Researcher: The target is an antibiotic biosynthesis monooxygenase from Actinomycetes: MTHGLVMKVPAPTEFYDALHTEVGRRSTGRADGLLLHVGRVTDEGFEVLEIWESKEKCDRFFAEVVWPAMDAVSGAHARRGEPVTMEFEPRGLIIPSAAIAV

The starting nanobody, numbered sequentially, is: QVQLVESGGGSVQAGGSLRLSCAASGYTSSDYTMGWFRQAPGKEREGVAALFSDSGSTYYADSVKGRFTVSLDNAKNTVYLQMNSLKPEDTALYYCAATFKTPIGEGKKRMKYYWGQGTQVTVSA

Modelled complex:
């Protein structure tokens, strides 16, 4: 079952950039099961949308990579509050240029 | 406020076993992730094992698979890390960590992160 999440983070874009870089470094650019990652700037910080092949693969990546990366970045970069997440079951994902249709 | 208190660290010879405990107090959320991280001298903190309350699934780092087991005692709000077949390279300061998700309506949850103070594990050759 594919797994979706939206995470809203009350932090500046510099926090997103630092986190994105640290995730890339720790994962060596690999994220087994990640189908889509989109970050966007919002008035209150930034928002991330991700689609994963399964919740299990998402959970594994979070524990192995994202959690330690978040810890590493938080020392030098401030959030204005706690993140808010919303999880969902995607009803479809189509990315023609990447030959993805699920 | 959530507090995490680790115990069970110590010294052991290679091939031995230890069981770490992390008692959580003050939390009321049933949607959580609890896990163990470690940091060896001169190395980065790395994830070791985690347990996800919603699915009951577990995660293990490749370096510990088959040797370490994470488990939960719900009655005591305590997560355990059973460490078997210990190796000198398992020597590190071990931290308990938790993420709690609190419903705030409309399918949204607020996330909070907590760290314990760490407990030392030393494995001699």
């Amino acid at each position: 079952m594919t797994h979706g999440l939206v995470m809203k983070v009350p932090a500046p874009t510099e926090f997103y950039d630092a986190l994105h870089t640290e995730v890339g470094r720790r994962s060596t650019g690999r994220a087994d099961g990640l189908l889509l990652h989109v970050g966007r700037v919002t008035d209150e910080g930034f928002e991330v949308l991700e689609i994963w092949e399964s919740k299990e693969k998402c959970d594994r990546f979070f524990a192995e990579v994202v959690w330690p990366a978040m810890d590493a970045v938080s020392g030098a970069h401030a959030r204005r509050g706690e993140p808010v997440t919303m999880e969902f079951e995607p009803r479809g994902l189509i990315i023609p240029s990447a030959a993805i249709a699920v | 406020q959530v507090q995490l208190v680790e115990s069970g660290g110590g010294s052991v010879q290679a091939g031995g076993s230890l069981r770490l405990s992390c008692a959580a107090s003050g939390y009321t959320s049933s949607d959580y992730t609890m896990g163990w991280f470690r940091q060896a001298p001169g190395k980065e903190r790395e994830g070791v094992a985690a347990l996800f309350s919603d699915s009951g699934s577990t995660y293990y780092a490749d370096s510990v698979k088959g040797r370490f087991t994470v488990s939960l005692d719900n009655a005591k709000n305590t997560v355990y890390l059973q460490m078997n077949s210990l190796k000198p390279e398992d020597t590190a300061l071990y931290y308990c960590a938790a993420t709690f998700k609190t419903p705030i309506g409309e399918g949204k949850k607020r996330m909070k992160y907590y760290w314990g103070q760490g407990t030392q594990v030393t494995v001699s050759a």

Modeller: Every structure here, and every gain, loss or tie, is computed rather than measured.

Researcher: The binder's Y59, in CDR2, rests against target A63 and E64. Is Y59H positive, negative or null for affinity?

Modeller: Null, the predictions suggest. Histidine lies against target R60 and hydrogen-bonds to E64, so one ring may substitute for another on this helix. The starting design remains the incumbent.

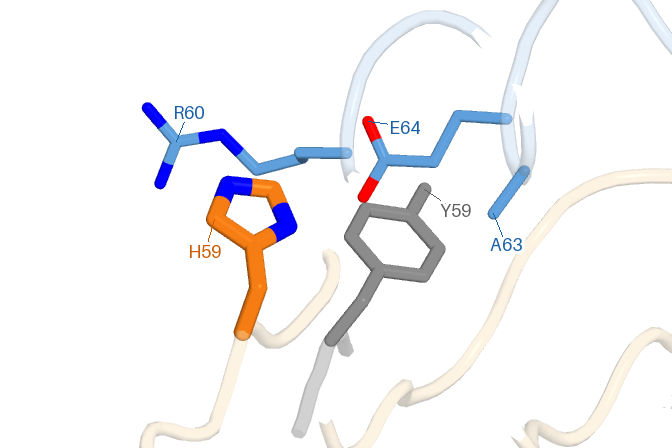
Y59H beside target R60, A63 and E64, with the old side chain gray, the new one orange and target residues blue. In every panel, a dashed line is a polar contact in that particular model; some don't hold up in repeat predictions, and the text doesn't count them.

Researcher: F52, also in CDR2, touches target D59 and A63. Is F52H predicted to improve on the incumbent?

Modeller: No, it is a step backward. Histidine keeps target D59 but loses A63, and binder D54 loses its salt bridge to target K55. A polar ring probably suits alanine's methyl group less well.

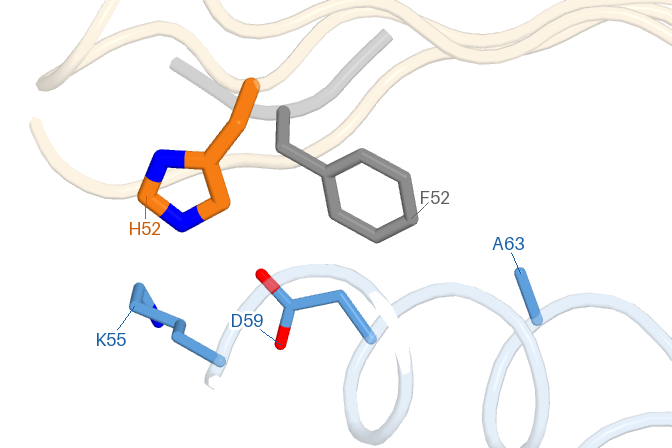
F52H with target K55, D59 and A63.

Researcher: F52Y/Y59I replaces both binder rings that meet target A63. Does it improve recognition?

Modeller: No, predicted recognition worsens. Tyrosine touches target D59 and isoleucine touches R60, but neither reaches A63. That lost packing may matter, though this mutant cannot apportion blame.

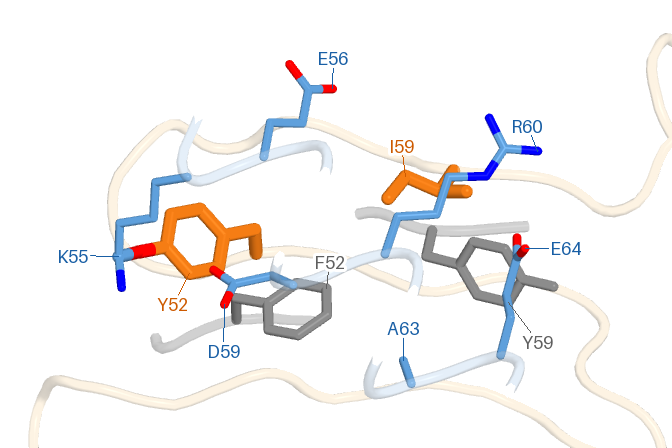
F52Y/Y59I with target D59, R60, A63 and E64.

Researcher: In CDR3, I104 and K108 both contact target V84, and the lysine sits near the target's similarly charged K8. I104L/K108E: keep or toss?

Modeller: Either; computed binding is about the same, so the incumbent stays. Both new residues retain target V84, while glutamate adds M86 and a salt bridge to K8. The cost of taking those charges partly out of water may offset their attraction.

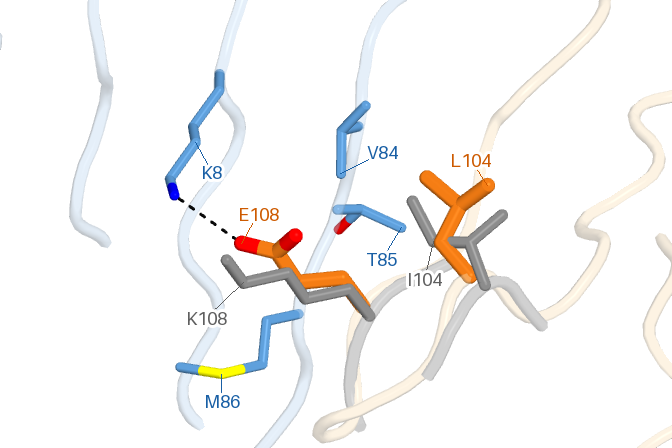
I104L/K108E with target K8, V84 and M86.

Researcher: Would Y59Q, replacing the binder ring against target A63 and E64, mature affinity?

Modeller: No, it erodes predicted affinity. Glutamine touches target R60 and hydrogen-bonds to E64, just as the tolerated histidine does. The difference may lie in losing a flat, rigid ring.

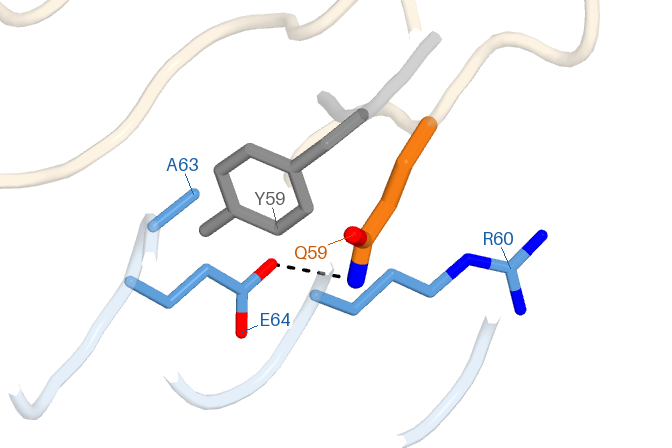
Y59Q with target R60, A63 and E64.

Researcher: T99, in CDR3, lies against target W67. How does T99V rate for affinity?

Modeller: Positive, by a large predicted margin, and it becomes the incumbent. Valine keeps target W67 and adds F62. It trades threonine's hydroxyl for a methyl with little change in shape, which likely suits these two aromatic side chains and avoids burying a polar group.

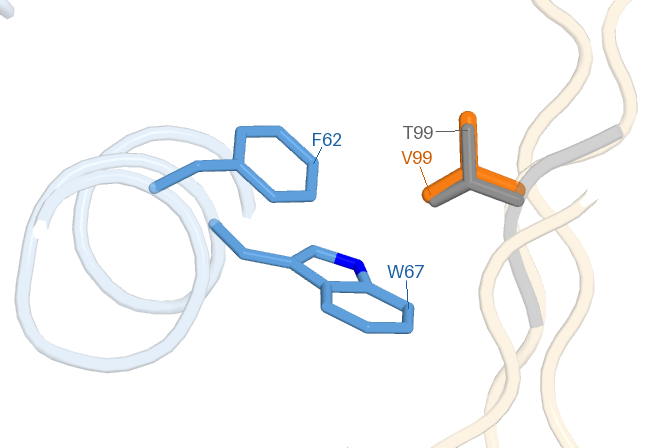
T99V with target F62 and W67.

Researcher: In CDR2, S57 grazes target D59, while Y59 now contacts target R60, A63 and E64. Is S57A/Y59F an improvement?

Modeller: No, it is predicted to be roughly equal. Alanine makes no lasting contact, and phenylalanine shifts to target E56, D59 and R60. In this combination, both hydroxyls seem dispensable.

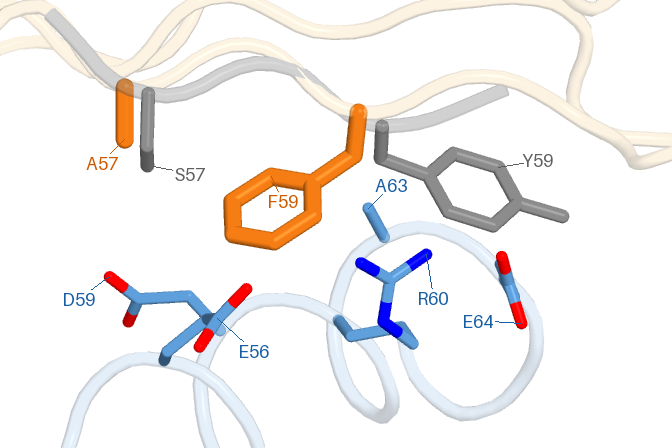
S57A/Y59F with target E56, D59, R60, A63 and E64.

Researcher: Binder F52 now sits against target D59, F62 and A63. Does F52I improve recognition?

Modeller: No, modelled recognition is essentially unaffected. Isoleucine only brushes target D59, so its contacts do not explain the tie. Given the histidine result, staying nonpolar may matter more here than having a ring.

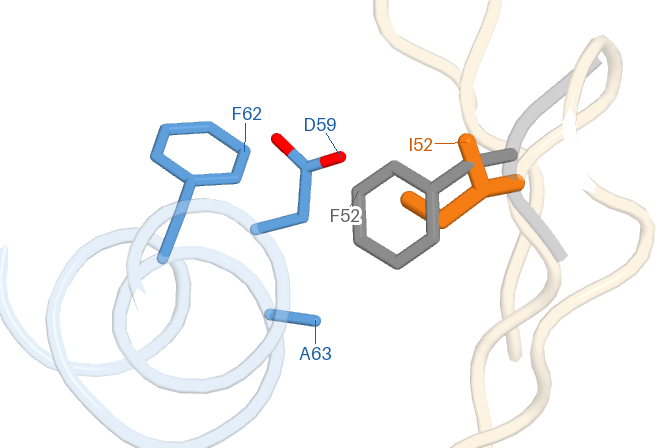
F52I with target D59, F62 and A63.

Researcher: T33, in CDR1, touches target W67. Keep or toss T33S?

Modeller: Either, as expected binding hardly moves; threonine stays. Serine still reaches target W67, suggesting that threonine's methyl contributes little.

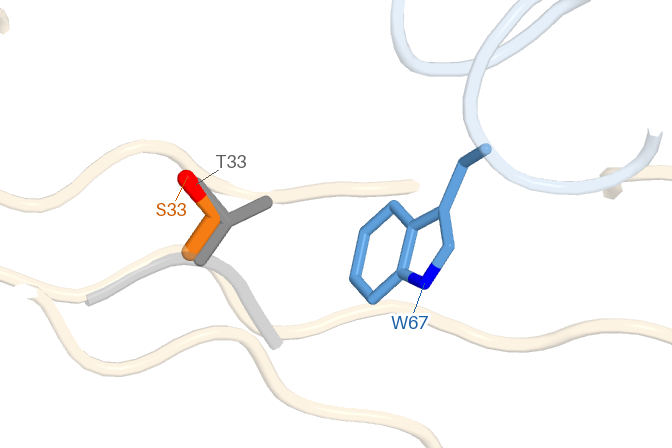
T33S with target W67.

Researcher: Would Y59N, at the binder's contact with target R60, A63 and E64, be affinity-maturing?

Modeller: No, computed affinity falls. Asparagine retains target R60 and hydrogen-bonds to E64 but loses A63, and binder V99 parts from target F62. As with glutamine, a hydrogen bond apparently cannot make up for the ring.

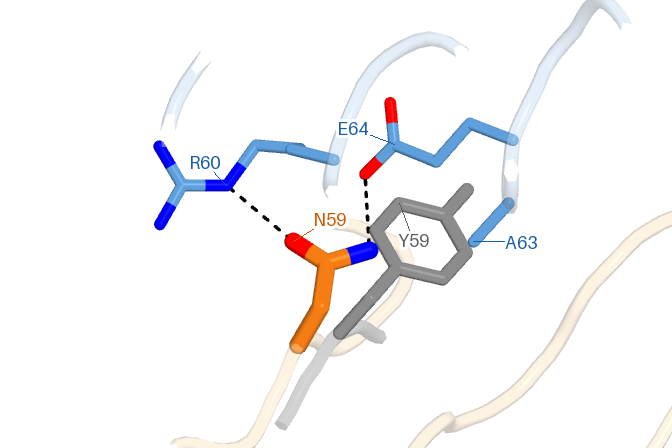
Y59N with target R60, A63 and E64.

Researcher: Y113, in CDR3, leans on target W67 and M70. Is Y113H positive, negative or null?

Modeller: Negative, by prediction. Histidine holds target W67 but not M70, and binder F52 and V99 lose target A63 and F62, respectively. The smaller, more polar ring probably covers this hydrophobic patch less well.

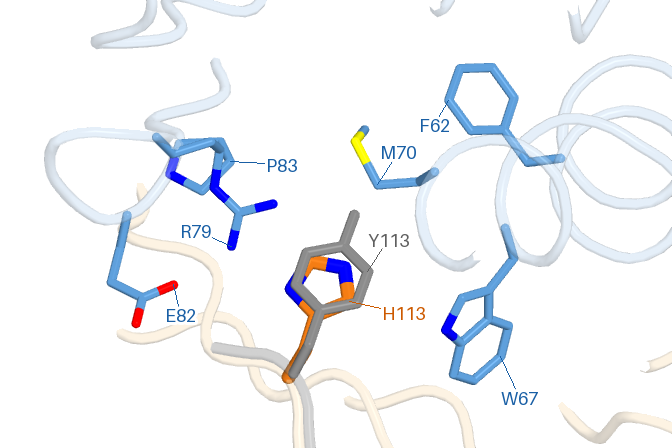
Y113H with target F62, W67, M70 and P83.

Researcher: Does F52Y alone, adding a hydroxyl to the binder ring beside target D59, F62 and A63, beat the incumbent?

Modeller: No, it is a large predicted step backward. Tyrosine hydrogen-bonds to the backbone of target D59 but loses F62 and A63, and binder V99 also loses target F62. Accommodating the hydroxyl may pull the ring off its nonpolar partners.

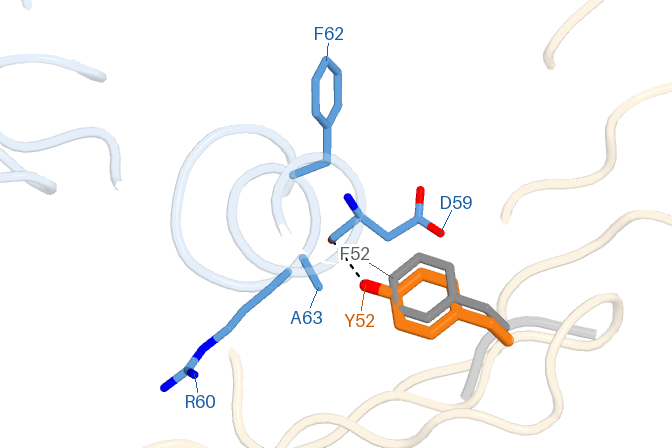
F52Y with target D59, R60, F62 and A63.

Researcher: M34, in CDR1, scarcely reaches target W67. Does M34F confer better recognition?

Modeller: No, predicted recognition is much the same. Phenylalanine also only skims target W67, so the extra bulk probably adds little to the interface.

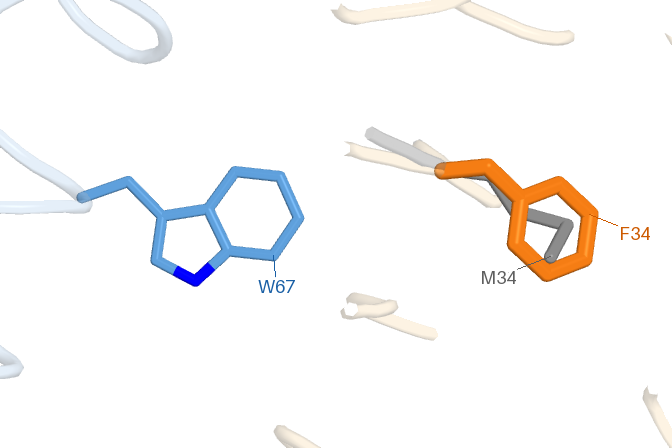
M34F with target W67.

Researcher: Y59K puts a charge where the binder's tyrosine meets target R60, A63 and E64. Keep or toss?

Modeller: Toss; modelled binding worsens sharply. Lysine still touches target R60 and E64 but loses A63. Farther off, framework E44 and R45 lose their salt bridges to target R26 and D71. Repulsion from the positive target R60 likely compounds the loss of the ring.

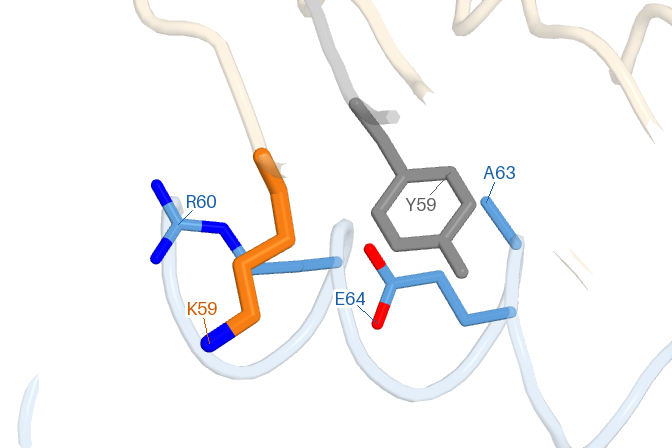
Y59K with target R60, A63 and E64.

Researcher: Binder T33 contacts target W67, and binder K108 lies against target V84 and M86, near K8. Would T33I/K108E mature affinity?

Modeller: Yes, predicted affinity rises, and this mutant, which retains T99V, becomes the incumbent. Isoleucine spans target F62 and W67, while glutamate keeps V84 and forms a salt bridge with K8. Both fuller hydrophobic packing and charge pairing could help. The earlier tie involving K108E hints at the isoleucine, but neither change is tested alone.

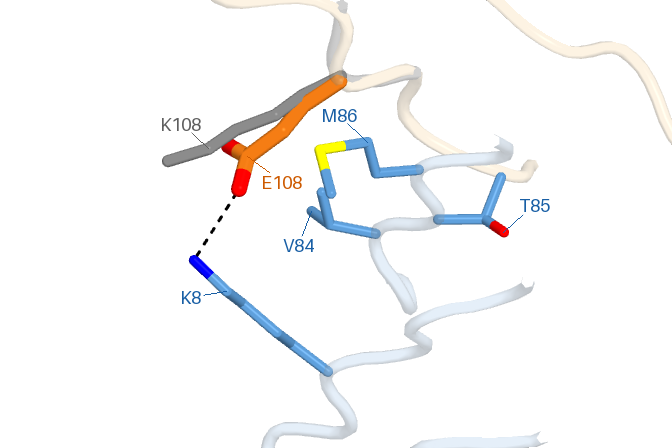
K108E with target K8, V84 and M86.

Researcher: A50, in CDR2, just grazes target A63, and binder E108 pairs with target K8 and touches V84. How does A50I/E108L rate?

Modeller: Null, in the predictions. Isoleucine settles against target A63 and W67, while leucine keeps V84 without the salt bridge. A gain and a loss may cancel, or both may be small.

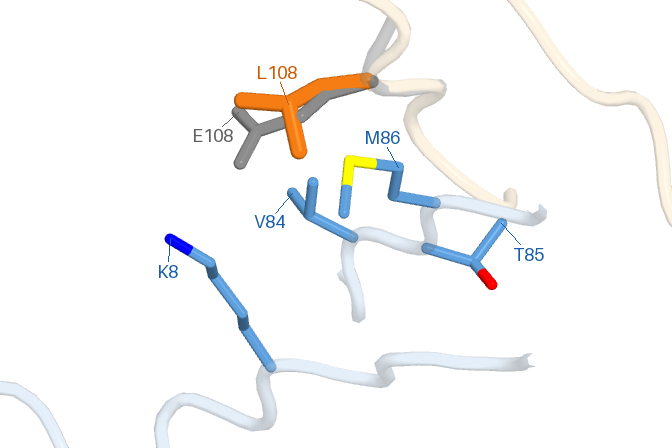
E108L with target K8, V84 and M86.

Researcher: Binder F52 currently meets target D59 and A63, and binder E108 meets target K8 and V84. Is F52H/E108M an improvement?

Modeller: No, it is a computed step backward. Histidine retains only target D59, and methionine only V84. The earlier setback with F52H makes histidine a plausible cause, although the missing salt bridge could contribute.

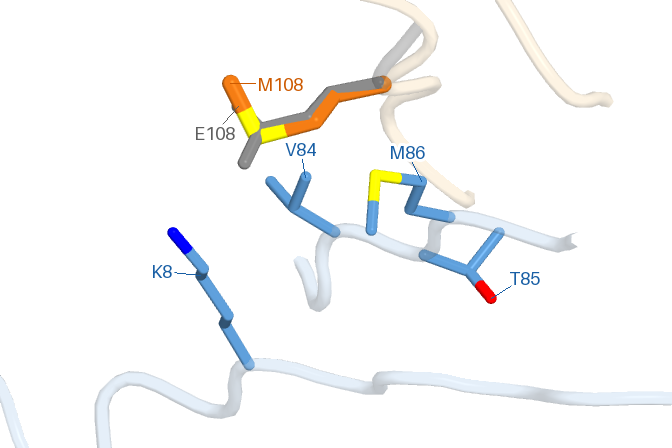
E108M with target K8, V84 and M86.

Researcher: D54, in CDR2, forms a salt bridge with target K55 but lies near the target's acidic D59 and E87. Does D54Q improve recognition?

Modeller: No, expected recognition stays level. Glutamine has no consistent target contact, so removing attraction and repulsion together may roughly balance out.

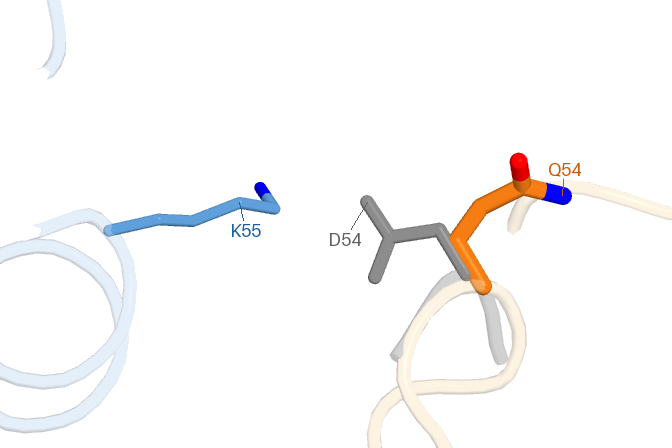
D54Q with target K55.

Researcher: Binder M34 brushes target W67. M111, in CDR3, touches target M7 and T85 and shares a backbone hydrogen bond with P83. M34F/M111L: keep or toss?

Modeller: Either; predicted binding is about equal, and the incumbent stands. Phenylalanine stays marginal, while leucine loses target M7 but keeps T85 and the bond to P83. That bond uses only backbone atoms, which may explain the tolerance.

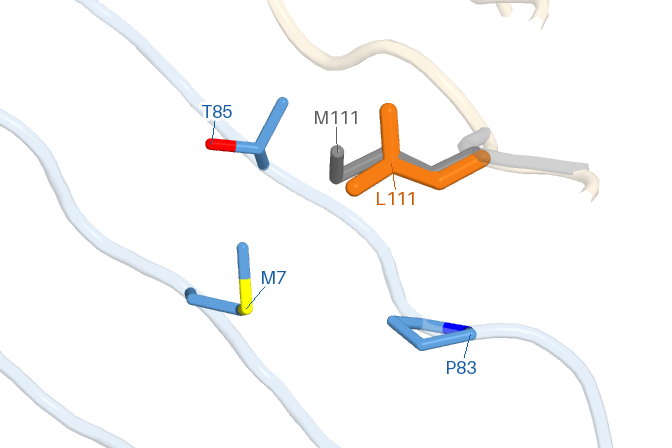
M111L with target M7, P83 and T85.

Researcher: Which design comes out best overall?

Modeller: The one carrying T33I/T99V/K108E, predicted to bind far better than the start: QVQLVESGGGSVQAGGSLRLSCAASGYTSSDYIMGWFRQAPGKEREGVAALFSDSGSTYYADSVKGRFTVSLDNAKNTVYLQMNSLKPEDTALYYCAAVFKTPIGEGEKRMKYYWGQGTQVTVSA

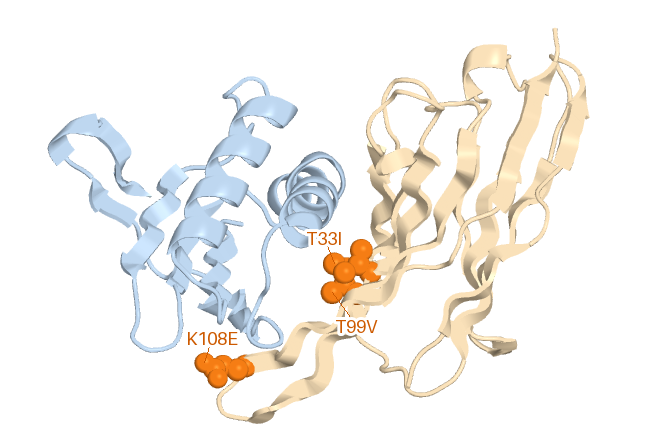
The final complex, with the target pale blue, the binder pale orange and the side chains changed by T33I/T99V/K108E as orange spheres.

Researcher: What does this target want from a binder?

Modeller: Above all, the predictions favor nonpolar cover for the target's helical F62 and W67. Valine at binder position 99 is the clearest case. Isoleucine at 33 fits the same pattern, and tyrosine at 113, which also reaches target M70, fares better than histidine.

In CDR2, they favor a nonpolar side chain at 52, either phenylalanine or isoleucine, and a ring at 59, where tyrosine, histidine and phenylalanine all appear acceptable.

Binder K109 and M111 make backbone hydrogen bonds to target T85 and P83. Glutamate at binder 108 complements target K8, though its separate benefit is unproven. The binder's framework F37, E44, R45 and W115 also contact the target, but their preferences are untested.

The predictions argue against polar rings at binder 52, especially tyrosine, and against amides or, worse, lysine at 59. At both positions, a new hydrogen bond appears to be poor compensation for disturbed packing.